Editing a nanobody against the endoribonuclease YbeY

The target was YbeY, a bacterial endoribonuclease involved in ribosomal RNA maturation. The site on it consisted mainly of a helical stretch, a nearby strand and the loop leaving that strand.

Target sequence: MITINVEQSVLKDEQKLPKDLIMHVQEAVNGTVPMKKDGVIEVAFVSEAHIQRLNRTHRGKDTITDVLSFEYPDQKDIIGDVAICYNQAKRQAQEGILKEVVDLLVHGILHVLGYDHEKSGQDKLMFSLQDKIVDLLL

Starting nanobody (VHH): QVQLQESGGGLVQAGGSLRLSCAASGSDFSDYPMGWYRQAPGKQREFVAISDPRGTDYAGSVKGRFTISRDNAKNTVYLQMNSLEPEDTAVYYCNVIIGHYRYWGQGTQVTVSA

Numbering runs sequentially along each chain, without an antibody scheme. At the start, the binder's CDR2 faced the target helix around R53 and R56, while CDR3 ran along target residues F70 to P73. All structures and rankings here were predicted by computer, and none was measured in an experiment. Each candidate was compared with the parent sequence, meaning the best design up to that point.

The first candidate combined D52Q and G55Q in CDR2, and it ranked far worse. Binder D52 had formed a salt bridge with target R53, which G55 only grazed. The variant could not be placed reliably on the target. Losing the charge or crowding the glycine position could each have been responsible.

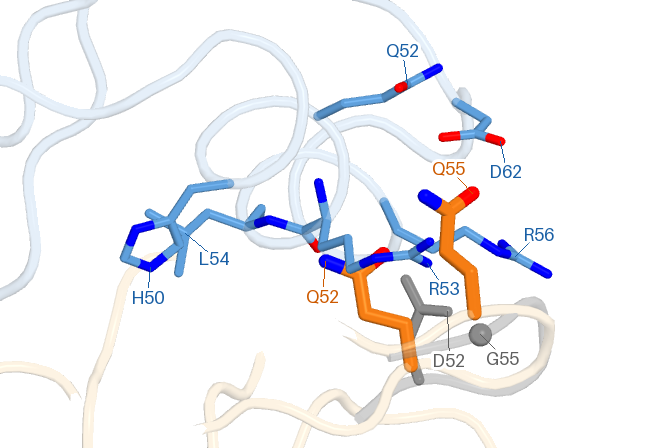
D52Q and G55Q laid onto the parent's pose near target R53 and R56, with old side chains gray, new ones orange and target residues blue. Each close-up shows one of several predicted models, with close polar atoms joined by dashes; the text counts only contacts that most of the models share.

With I97Q and Y101R in CDR3, computed binding fell sharply. Binder I97 had rested against target F70, and Y101 against E71 and P73. No trustworthy pose emerged, so any explanation is tentative, but both edits put a more polar group where an aliphatic or aromatic surface had met a target ring.

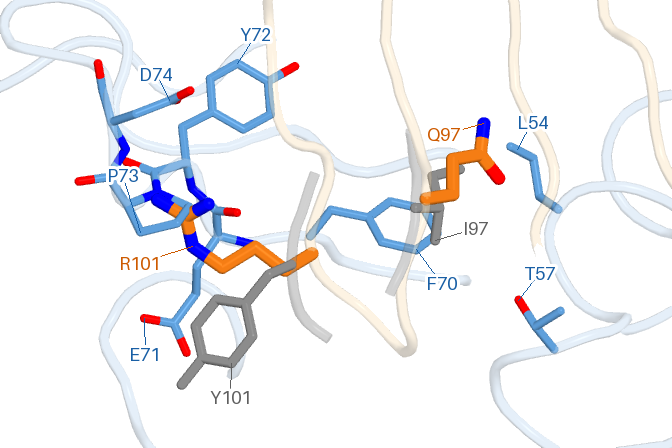
I97Q and Y101R laid onto the parent's pose, around target F70, E71 and P73.

R54Q, made alone, ranked better. The binder's arginine had paired with target D62, but it also lay against the like-charged target R56. Glutamine only brushed R53 and R56, and binder W104 lost a backbone hydrogen bond to target D74. Relief of repulsion apparently outweighed the lost bonds, and Q54 was carried forward.

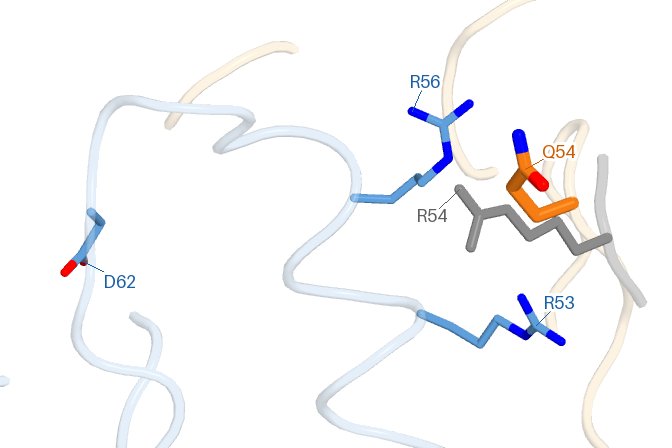
R54Q beside target R53, R56 and D62.

D52A together with Y103N ranked far below the parent sequence. Alanine could not replace the aspartate's salt bridge to target R53, and asparagine removed the ring that had leaned on target P73. The complex was too uncertain to show which loss mattered more.

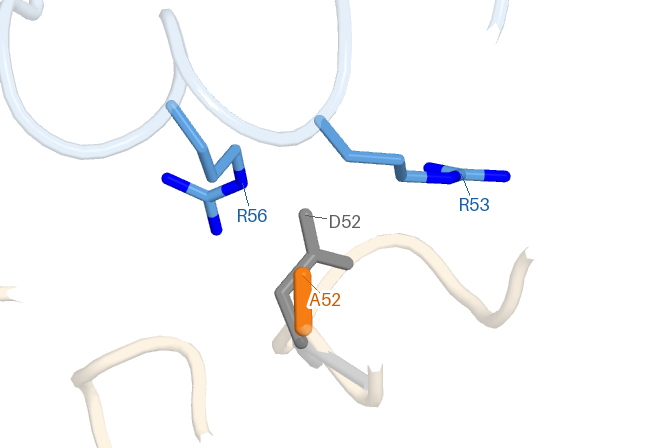
D52A laid onto the parent's pose, near target R53 and R56.

Next came I50N and D52G, and computed binding went down steeply. Both original residues had engaged target R53, I50 through nonpolar contact and D52 through charge. Again there was no dependable pose. Removal of D52 was becoming a common thread, although it had always been accompanied by another edit.

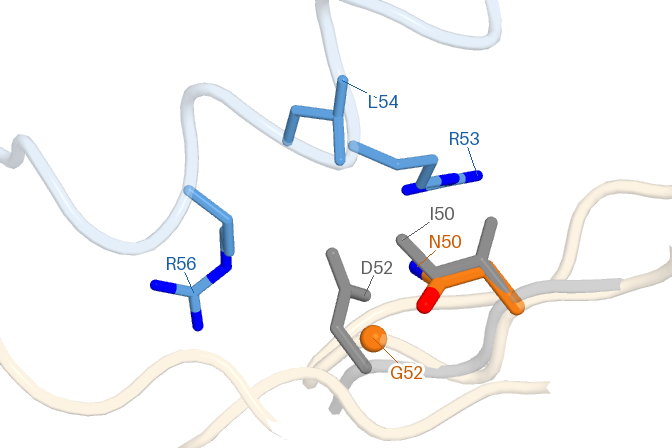
I50N and D52G laid onto the parent's pose, by target R53, L54 and R56.

Pairing I50F with H100K raised computed binding. Phenylalanine lay against target R53, as isoleucine had. At binder position 100, lysine gave up the histidine's hydrogen bond to target H58, kept the main-chain hydrogen bond with E71, and added side-chain contact and a salt bridge to that glutamate. The new charge pair was the likelier source of the gain, but neither edit was tested alone. Both entered the parent sequence.

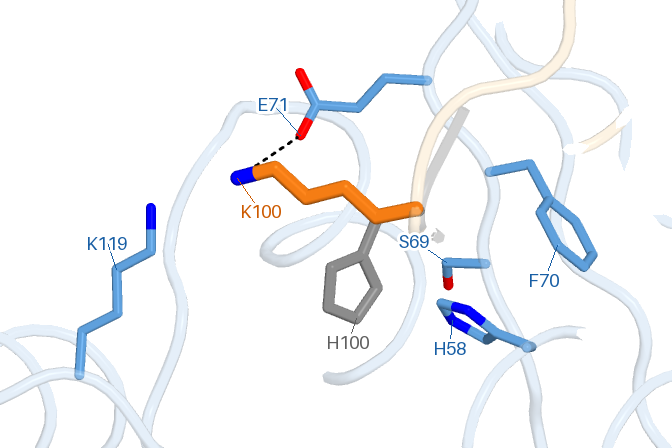
H100K among target H58, F70 and E71.

The candidate carrying G55K and D57N ranked much worse. Binder D57 had lain against target R53 and formed a salt bridge with it, while G55 sat at the edge of the same arginine. No convincing complex was predicted. Removing an acid and adding a base plausibly made CDR2 a poorer match for the arginine-bearing helix.

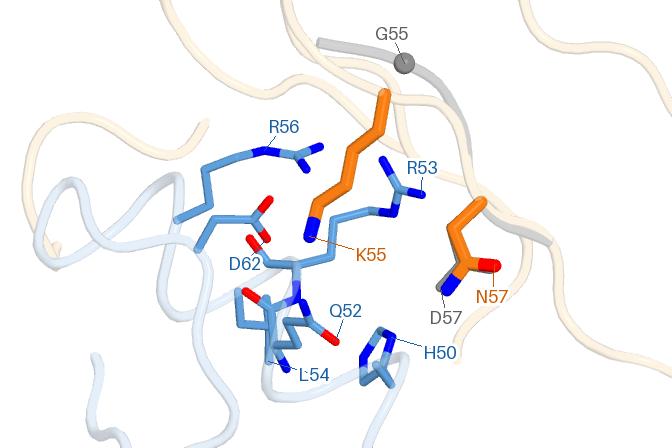
G55K and D57N laid onto the parent's pose, facing target R53 and R56.

F50S with Y101F left the ranking about level. Serine kept only a marginal contact with target R53, while phenylalanine covered target E71 and P73 just as tyrosine had. Unless the two effects cancelled, neither a large side chain at binder position 50 nor the hydroxyl at 101 was essential. The parent sequence was retained.

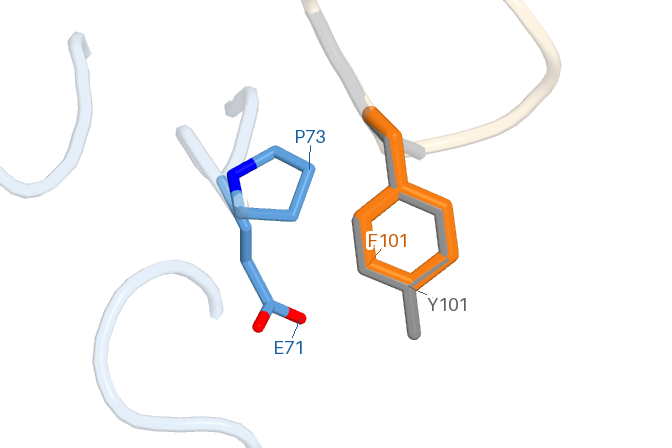
Y101F next to target E71 and P73.

After P33A and R102K, computed binding went up. Alanine in CDR1 still touched target T57. Lysine reproduced the arginine's interactions, lying against target F70 and Y72, sharing a main-chain hydrogen bond with E71 and pairing with D81. Binder K100 also gained contact with target H58, but such similar contacts did not really explain the improvement. Both edits were kept.

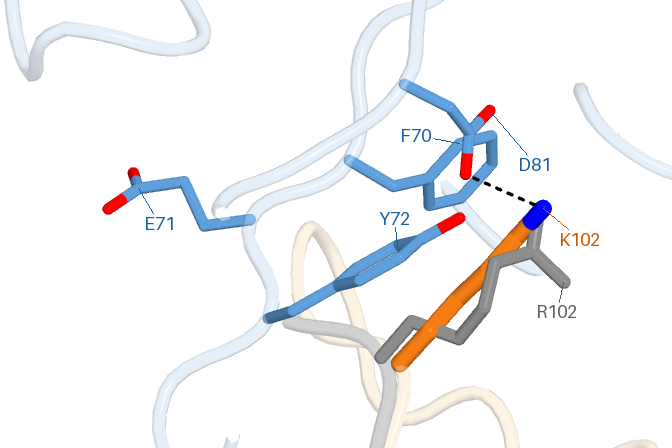
R102K with target F70, E71, Y72 and D81.

Y32N made no appreciable difference to the ranking. Neither residue at this CDR1 position touched the target consistently. Elsewhere, binder Q44 gained a hydrogen bond to the backbone of target V43, and D52 took over from D57 in the salt bridge with target R53. The edit was not adopted.

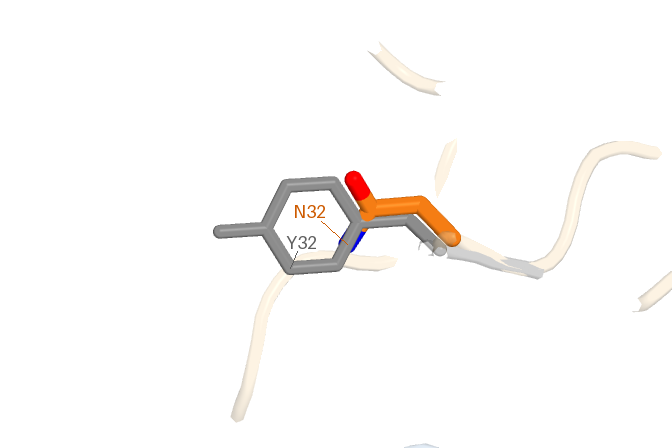
Y32N, with no target residue near enough to be drawn.

D52N combined with I98V ranked far worse. In the current parent sequence, binder D52 paired with target R56; asparagine instead hydrogen-bonded to the backbone of T57. Position 98 had no stable target contact with either side chain. Binder D57 picked up a salt bridge to R56 and I97 reached H58, but the contacts of F47 with target H50, Q54 with R56 and K100 with H58 disappeared. The missing charge was the obvious suspect, though an indirect effect of valine on CDR3 remained possible.

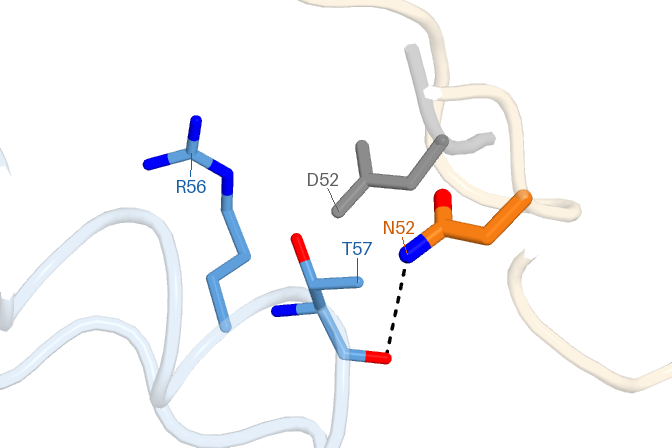
D52N near target R56 and T57.

For D52N with Q54D, computed binding went down. N52 lost the salt bridge to target R56 and just skimmed T57, while D54 made only glancing contact with R56, where glutamine had sat snugly. Binder A33 and K100 also lost their contacts with target T57 and H58. Moving the acid two positions along evidently did not replace it.

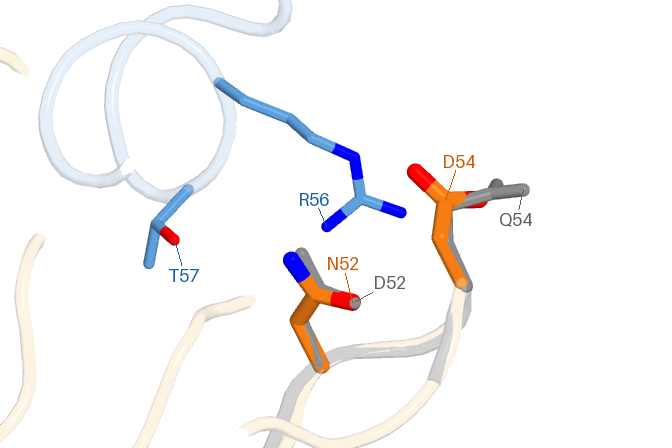
D52N and Q54D by target R56 and T57, with the old binder laid onto the new pose.

D52N on its own also ranked worse. Asparagine made only faint contact with target R56 and T57, and binder Q54 and K100 slipped off R56 and H58. Because the amide is nearly the same size as the acid, this was the cleanest evidence that the negative charge at position 52 mattered.

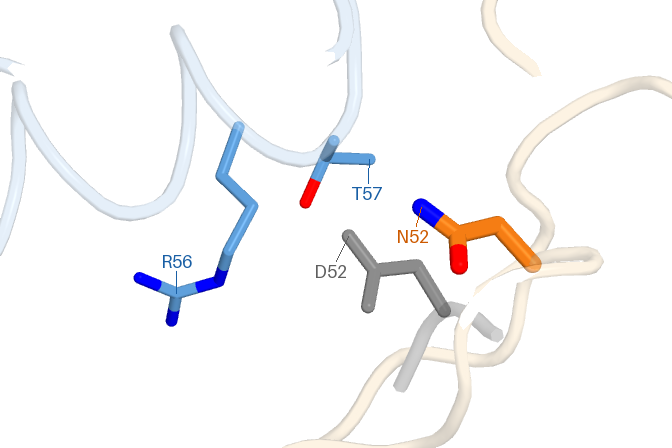
D52N alongside target R56 and T57.

Y32N plus Q54D ranked about even with the parent sequence. Binder position 32 again made no lasting contact. With D52 still present, D54 lay against target R56 and formed a salt bridge with it, yet brought no evident benefit. A second acid may have added little to an arginine that already had a partner in the parent. Neither edit was kept.

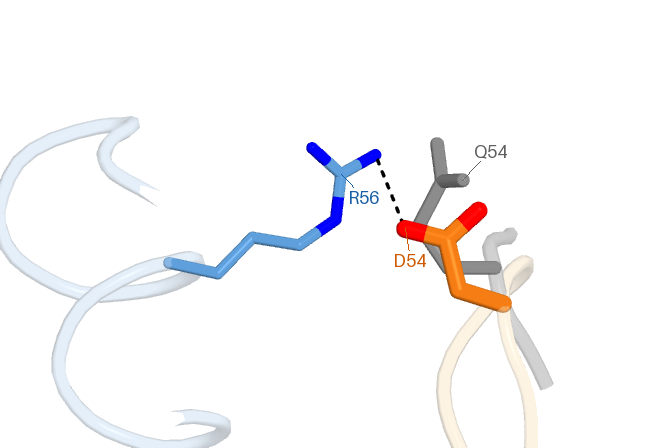
Q54D beside target R56.

Q54D with K102N sent computed binding far down. Binder D54 again paired with target R56. N102 preserved the contacts with target F70 and Y72 and the main-chain bond to E71, but lost the salt bridge to D81, and binder K100 left H58. Since Q54D had been tolerated alongside Y32N, the lost positive charge at 102 was the probable cause.

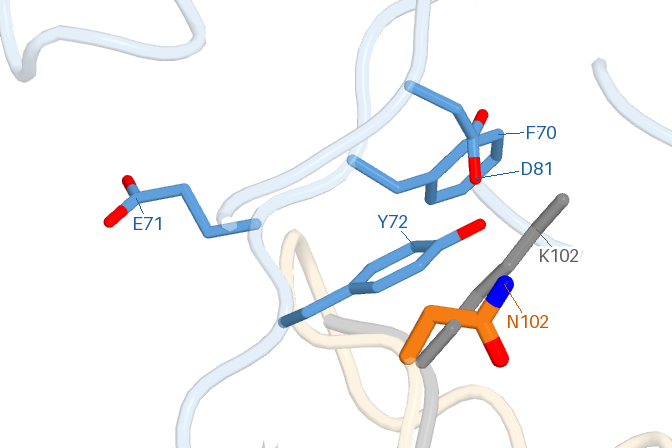
K102N among target F70, E71, Y72 and D81.

The best design overall carried P33A, I50F, R54Q, H100K and R102K. It ranked far better than the starting nanobody, with a moderately confident predicted interface.

Final sequence: QVQLQESGGGLVQAGGSLRLSCAASGSDFSDYAMGWYRQAPGKQREFVAFSDPQGTDYAGSVKGRFTISRDNAKNTVYLQMNSLEPEDTAVYYCNVIIGKYKYWGQGTQVTVSA

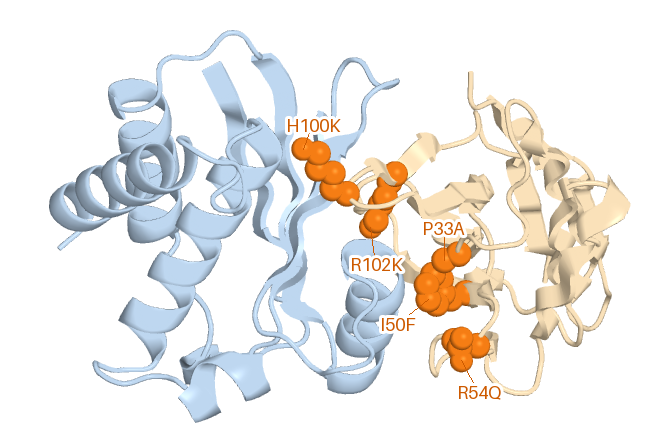
The final complex, with the target pale blue, the binder pale orange and side chains that differ from the start as orange spheres.

The predictions favored a binder with two oppositely charged patches. Against the target helix, CDR2 did best with aspartate at 52 and probably at 57, serving R56 and R53, and with a neutral or acidic residue at 54. Along the target strand, CDR3 did best with main-chain bonding to E71 and lysines at 100 and 102, paired with E71 and D81. Binder I97, an aromatic ring at 101, Y103 and W104 covered target F70, Y72 and P73, though their individual contributions were not isolated. Binder positions 32 and 50 appeared more forgiving. The predictions argued against neutralizing binder positions 52 or 102 and against placing positive charge beside the target's arginines, and more tentatively against enlarging G55 or making CDR3's nonpolar contacts polar.